Designing a minibinder against a KOW domain-containing protein from a Clostridiaceae bacterium

The site on this target posed a problem of mixed chemistry. A largely helical surface placed aromatic and aliphatic side chains among amides and charges of both signs, so a binder had to cover greasy groups without stranding their polar neighbours. All structures and outcomes described here were computed, with designs judged at the predicted interface, and none was measured.

The target sequence: MLKGEFNRGDLVVSVAGHDRGDLLIVLGPESEPSREKAPRYLVADGRRRSVARGKLKKKNGLHLRMTEPGFAPCLPTDLPPPLTQEAYNLDAYLRCLIKDYTAGQNGKKY

The starting binder, 88 residues long: SKKWEEILEKIRKTDSLEEMKEYIDILLEALKKGEATDEVLNILKKNRPFLIKFGYLKELQKILEEYPLKEENKKQLKEIIKLYKKDQ

This is the structural model for those sequences.
Amino acid sequence: MLKGEFNRGDLVVSVAGHDRGDLLIVLGPESEPSREKAPRYLVADGRRRSVARGKLKKKNGLHLRMTEPGFAPCLPTDLPPPLTQEAYNLDAYLRCLIKDYTAGQNGKKY
Amino acid sequence: SKKWEEILEKIRKTDSLEEMKEYIDILLEALKKGEATDEVLNILKKNRPFLIKFGYLKELQKILEEYPLKEENKKQLKEIIKLYKKDQ
């Protein structure tokens, strides 16, 4: 697997730019990979980077680091349009999964 | 109905898997009671990723087989189970 390549559903962290350190879920490719260009991905977190609000982020794959492959299964190949119930539900799925992951990293079970 | 719209709004706004599971469980109990099953099934269909996350295949099959559903609702639930299995 080439550096900077990811699959739909991967949990990643941004390692560059003003969103450095943010956890994001890969929604799919934005551009075709090539030998000379790292692929770009659509990413979201169901919060600031929201499908429902049309605020997806496009990230160079080299600016992402894998945190957990296949983290969010069942993502649609074709993203729902903004302001639809399907987009709000997708945001909830992303947001809940990321928060659950973060809670597990910060604490032990009681 | 206003009740189910309120639950849908809570689903849209929560960031807690624990709260989400409670909302999904309320919807599944509503199916068992025969309450507003068209609306409930539509919400469940649109939230299949959570049904899969929570591992609810057997529960959905139990509701289909053991509870008195209207024929239209049986068709809807069968479709949800079919899509669940394809999405796994």

Edits always refer to binder residues, and each step was made from the current lead, initially the starting design, and compared with it.

Step 1 was R12→T + I52→L + K53→M. In helix 1, R12 lay against target Y88 and made a backbone hydrogen bond to R95; in helix 3, I52 touched target C74 and K53 touched L97. Predicted affinity decreased. T12 added hydrogen bonds to target Q85 and N89, L52 stayed on C74, and M53 reached Y93 as well. Binder F50 lost target A92, which may have outweighed these gains, but no single edit could be blamed.

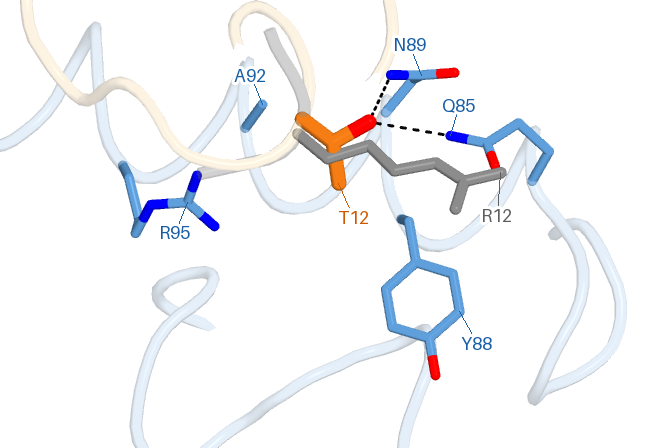
R12→T near target Q85, Y88, N89 and R95, with the old side chain gray, the new one orange and target residues blue. Here and below, any dashes link polar atoms that lie close in one sampled model; the text counts only contacts that most of the models share.

Step 2 made the single edit L17→F in helix 2, where the leucine rested against target C96 and D100. The modelled interface improved, and this became the current lead. The phenylalanine kept those contacts and extended to target Y93 and L97, although binder K53 lost touch with L97. The larger ring probably covered this hydrophobic patch more completely.

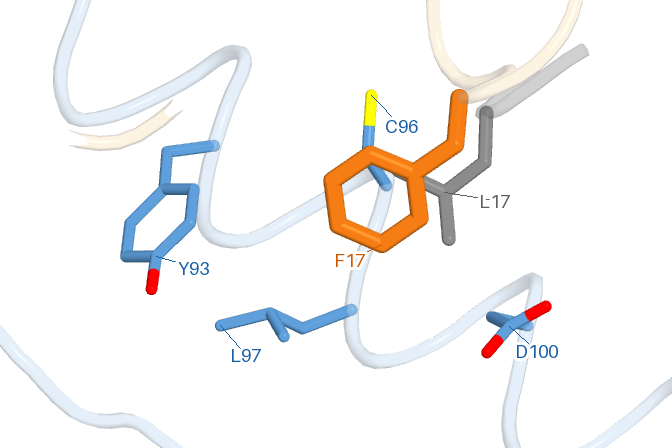
L17→F with target Y93, C96, L97 and D100.

Step 3 combined R12→N + M20→Q + D87→E. R12 still met target Y88 and R95, while M20 in helix 2 only grazed A92 and the loop residue D87 grazed C74. The variant came out behind in the prediction. N12 added a hydrogen bond to target Q85, and Q20 and E87 remained marginal. Elsewhere, binder K46 lost its salt bridge to target E86, one possible source of the setback.

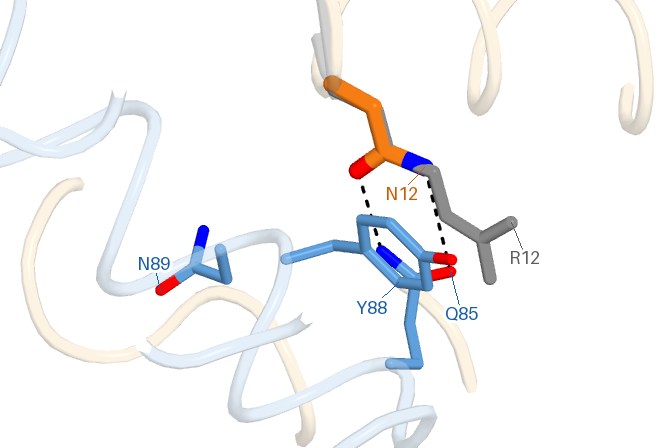
R12→N with target Q85, Y88 and N89.

Step 4 tried L8→F + I11→L + N47→S + D87→Y. In helix 1, L8 touched target Q85 and I11 brushed N89, A92 and R95; N47 in helix 3 sat against N89, and D87 skimmed C74. By the model, this design was far less likely to bind. F8 stayed on Q85, L11 no longer brushed R95, S47 hydrogen-bonded to N89 and Y87 remained peripheral. The salt bridge from binder K46 vanished again, but these modest changes did not explain so large a drop.

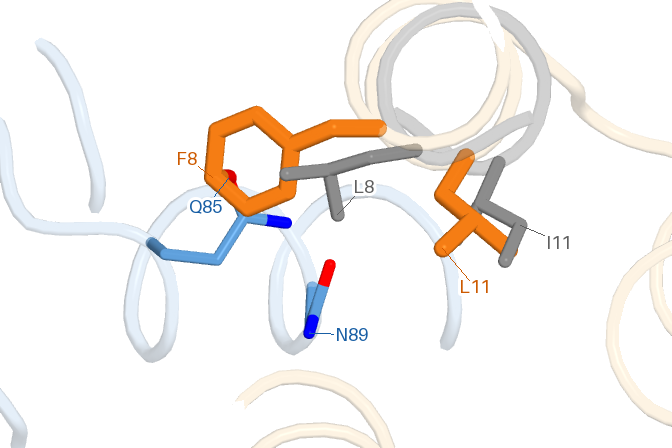
I11→L and L8→F with target Q85 and N89.

Step 5 paired E19→D + K46→S. E19 in helix 2 had no lasting contact with the target, and K46 in helix 3 formed the salt bridge to target E86. The predicted effect was positive, and both edits were carried forward. D19 stayed out of contact, while S46 hydrogen-bonded to target N89, with a backbone bond as well. Short bonds to the amide plausibly served better than a flexible lysine's ion pair, though the serine was not tested alone.

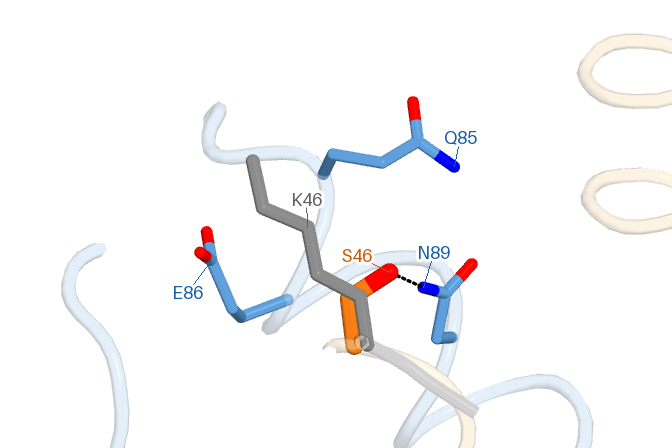
K46→S with target Q85, E86 and N89.

Step 6 introduced R12→A + I26→E + K53→Y + K82→E. R12 now engaged target Q85 as well as Y88 and R95, whereas I26 in helix 2, K53, and K82 in helix 5 had no consistent partners on the target. Predicted affinity increased, making this the current lead. A12 kept only the backbone bond to R95, binder I11 gained one too, and Y53 settled against target Y93; neither glutamate made contact. The arginine side chain appeared dispensable. Added aromatic packing may have helped, as may the more negative charge facing target R47, R95 and K99.

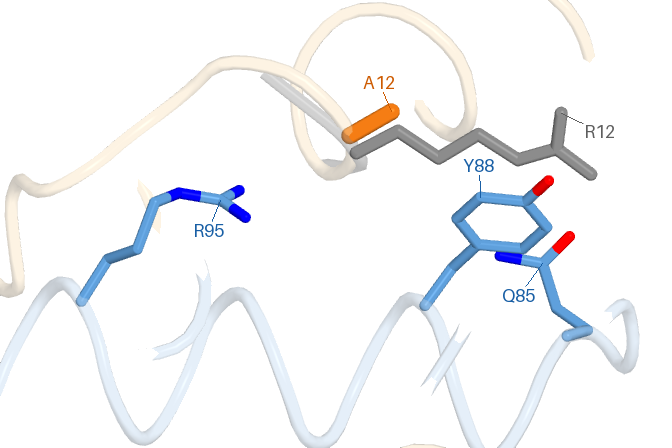
R12→A with target Q85, Y88 and R95.

Step 7 was L8→H + K13→E + D15→N + F50→M. L8 touched target Q85, and K13 in helix 1 grazed R95. The loop residue D15 formed salt bridges with target R47 and K99, and F50 in helix 3 covered A92, Y93 and C96. The modelled interface deteriorated. H8 gained a hydrogen bond to N89 and E13 a backbone bond to R95, while binder I11 lost its own. Neutral N15 gave up the salt bridges and M50 missed A92, and these losses seemed the likeliest causes.

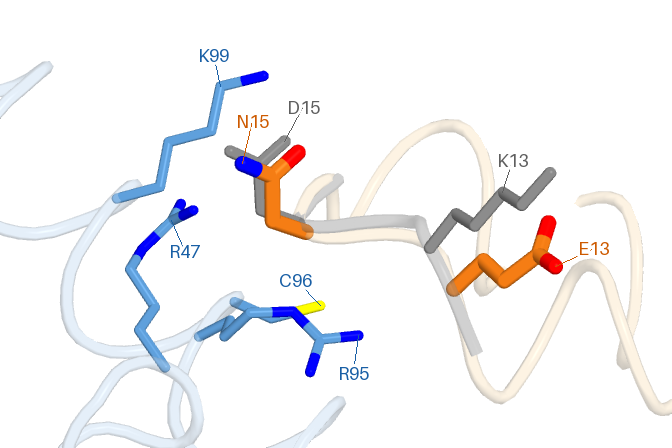
D15→N and K13→E with target R47, R95, C96 and K99.

Step 8 changed only I52→K, at the helix 3 position beside target C74. The prediction was essentially unchanged, and the current lead stayed. K52 also lay against C74, and binder Y53 picked up target P73. The hydrocarbon part of lysine could presumably stand in for isoleucine.

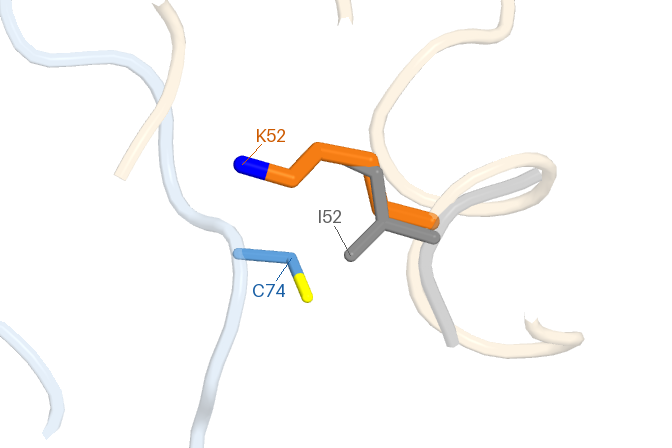
I52→K beside target C74.

Step 9 applied L8→F + A12→S + F50→D + Y53→V. L8 had touched target Q85, A12 had bonded through its backbone to R95, F50 had covered A92, Y93 and C96, and Y53 had leaned on Y93. Predicted affinity fell sharply. The model could not place this binder reliably, so no new contacts could be read. Aspartate at position 50 was the chief suspect, since burying a carboxylate against a nonpolar surface is costly, but the edit was not isolated.

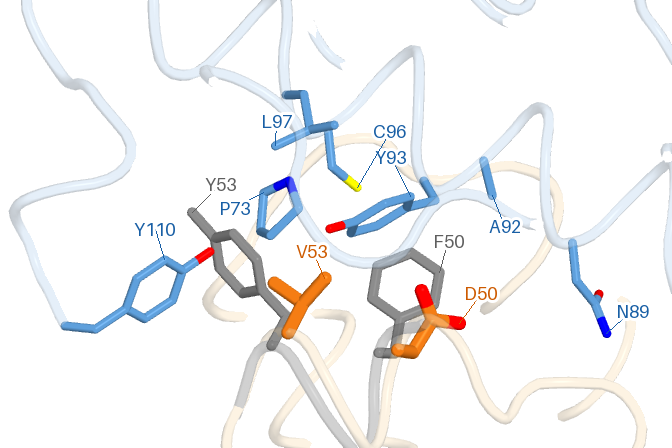
F50→D and Y53→V near target Y93, C96 and L97, with the variant laid onto the earlier design's pose.

Step 10 tested Y53→W alone, replacing the ring that rested on target Y93. The variant came out about level in the prediction and was not kept. W53 contacted target P73 and L97 instead, apparently trading one hydrophobic contact surface for another of similar value.

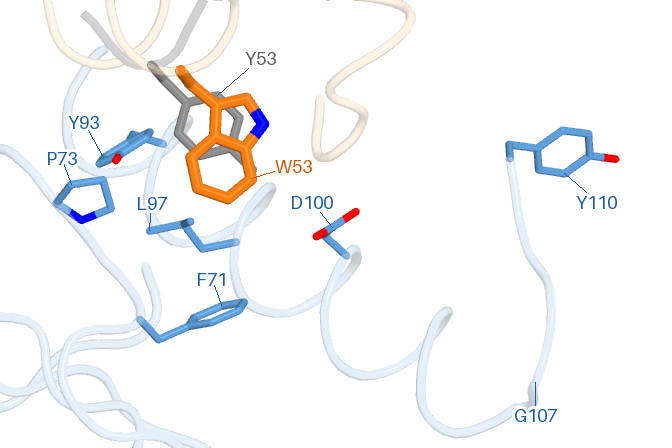
Y53→W with target P73, Y93 and L97 among the surrounding residues.

Step 11 was the single edit S46→N. The serine touched target E86 and made both backbone and side-chain hydrogen bonds to N89. The predicted effect was negative. N46 kept the E86 contact and the backbone bond but lost the side-chain bond, suggesting that serine's short hydroxyl had a geometry the longer amide could not reproduce.

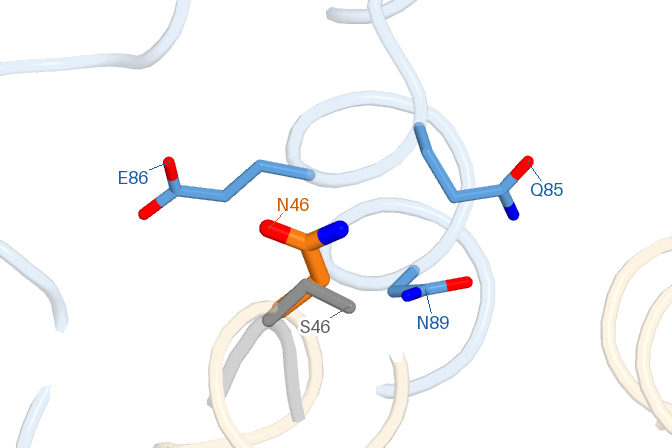
S46→N with target Q85, E86 and N89.

Step 12 grouped K13→E + S46→N + Y53→K + P68→E. K13 skimmed target R95, S46 bonded to N89, Y53 met Y93, and P68 sat in a loop without regular target contact. This design was less likely to bind, by the model. N46 made no hydrogen bond to N89 and K53 found no stable partner, while E13 and E68 changed little at the interface. The result agreed with step 11, and uncovering Y93 may have added to the cost.

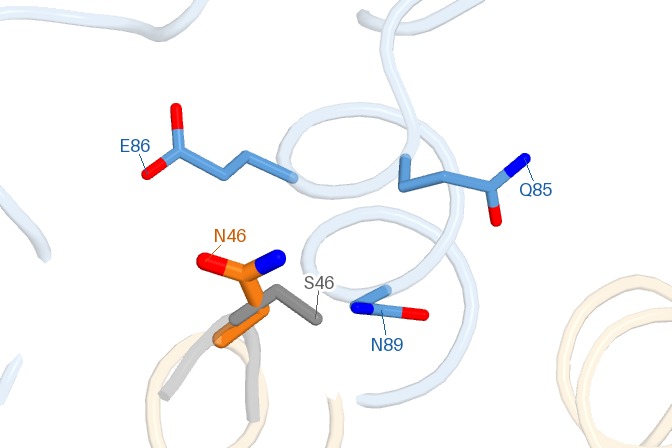
S46→N, as part of the combined edit, with target Q85, E86 and N89.

Step 13 made I11→V + P49→L + Y53→L. I11 had the backbone bond to target R95, and P49 and Y53 in helix 3 both touched Y93. Predicted affinity decreased. V11 lost its bond as binder K13 gained one, L49 spread over target C74, L75, P76 and Y93, and L53 moved to P73. Binder F17 lost Y93, so the extra bulk at position 49 may have disturbed the existing packing.

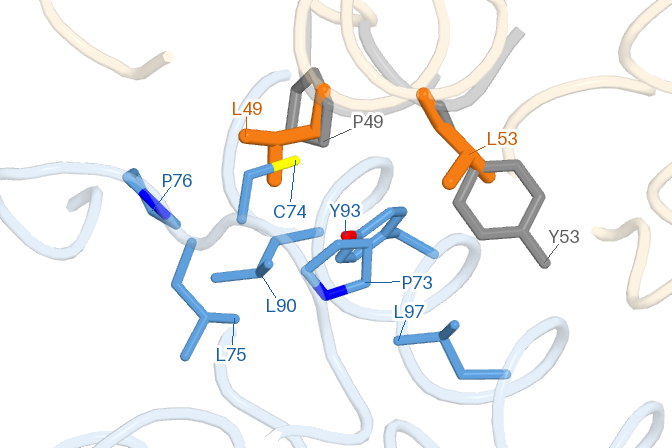
P49→L and Y53→L with target P73, C74, L75, P76 and Y93.

Step 14 combined L8→Q + D15→S + S46→Q + P49→I. The old residues had held target Q85, the R47 and K99 charges, N89 and Y93, respectively. The modelled interface deteriorated badly. The binder adopted a different pose, with Q8 out of contact, S15 at target P73, Q46 just reaching K108, and I49 on Y93, C96 and L97. Removing the polar anchors at positions 15 and 46 together probably let it shift.

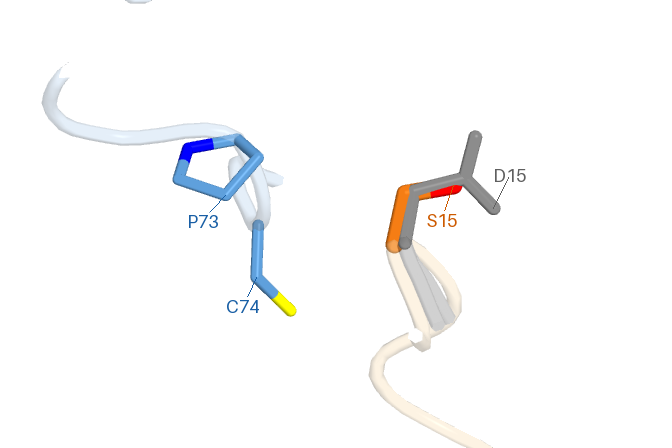
D15→S with target P73 and C74, the old binder laid onto the new pose.

Step 15 changed only S16→I, in the loop before helix 2, where the serine lightly touched target C96. The variant came out far behind in the prediction. No dependable placement emerged, and the faint original contact did not explain why. Serine often caps the start of a helix, so isoleucine may have disrupted the shape that presented binder D15 and F17, or simply been too bulky.

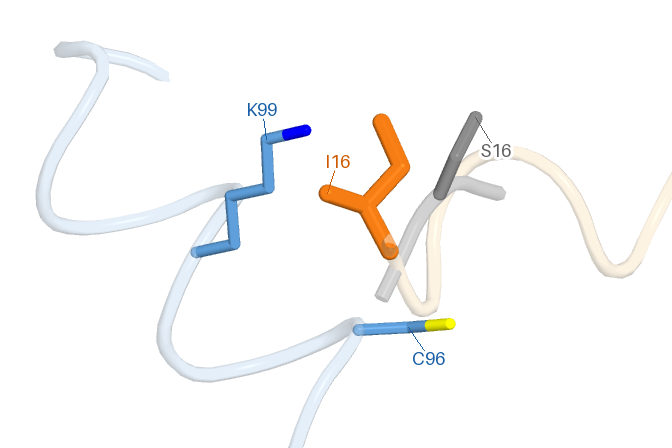
S16→I near target C96 and K99, with the variant laid onto the earlier design's pose.

Step 16 was D15→Q + I52→M + Y53→W. D15 paired with target R47 and K99, I52 touched C74, and Y53 touched Y93. The predicted effect was strongly negative. The binder again lay differently, with Q15 at target P73, M52 on A92 and C96, and W53 across C74, L75, P76, L90 and Y93. Tryptophan alone had been neutral and position 52 had tolerated lysine, which pointed toward the lost charge at position 15.

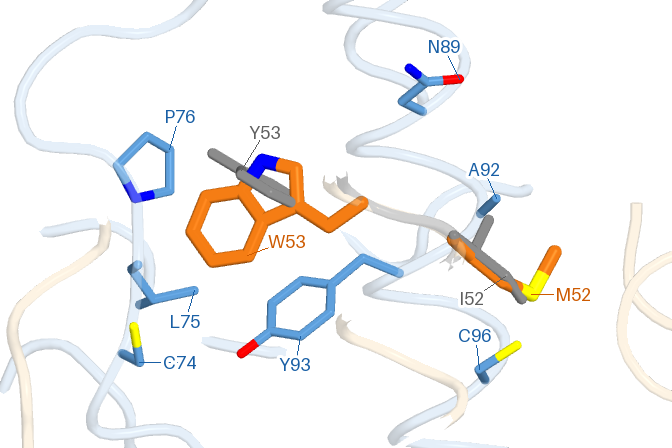
Y53→W and I52→M with target C74, L75, P76, A92, Y93 and C96, the old binder laid onto the new pose.

Step 17 tried L8→I + N47→L + Y53→V, whose old residues rested against target Q85, N89 and Y93, respectively. Predicted affinity increased, and the edits were kept. I8 only brushed Q85, L47 stayed against N89, and V53 still met Y93. The backbone bond to target R95 passed from binder I11 to K13, and S46 lost its backbone bond to N89 but kept the side-chain one. The contacts did not explain the gain, although leucine's stronger helix preference than asparagine's may have contributed.

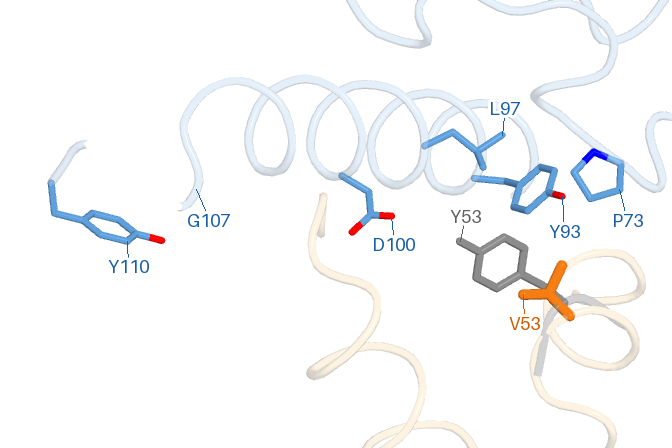
Y53→V with target P73, Y93 and L97 among the surrounding residues.

The step 17 design was the best overall, far ahead of the start in the prediction and with a confidently modelled interface. It carried L8→I + R12→A + L17→F + E19→D + I26→E + K46→S + N47→L + K53→V + K82→E.

The final sequence: SKKWEEIIEKIAKTDSFEDMKEYIDELLEALKKGEATDEVLNILKSLRPFLIVFGYLKELQKILEEYPLKEENKKQLKEIIELYKKDQ

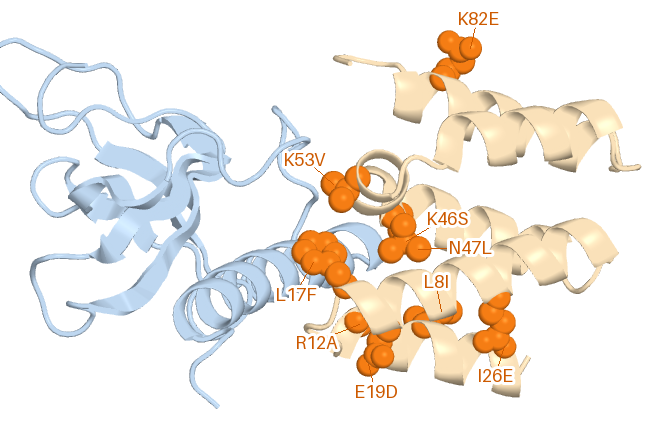
The final complex, with the target pale blue, the binder pale orange and side chains that differ from the start shown as orange spheres.

For this target, the predictions favored hydrophobic cover over A92, Y93, C96 and L97, held between polar anchors. Binder F17 and F50 supplied much of that cover, with the clearest evidence for F17, and P49 and V53 added contact with target Y93. One anchor was binder D15, facing target R47 and K99, beside backbone bonds from binder positions 12 to 14 to target R95. The other was the small hydroxyl of binder S46 at target N89, next to L47. Binder position 12 needed no long side chain, position 52 accepted isoleucine or lysine, and position 53 accommodated valine, tyrosine or tryptophan.

The predictions argued most directly against isoleucine at binder position 16 and asparagine at 46. Neutralizing D15, replacing F50 and enlarging P49 also fared poorly whenever tried, though always alongside other edits. Extra contacts alone did not ensure a better prediction, and the favored designs kept the anchors and the hydrophobic cover in place together.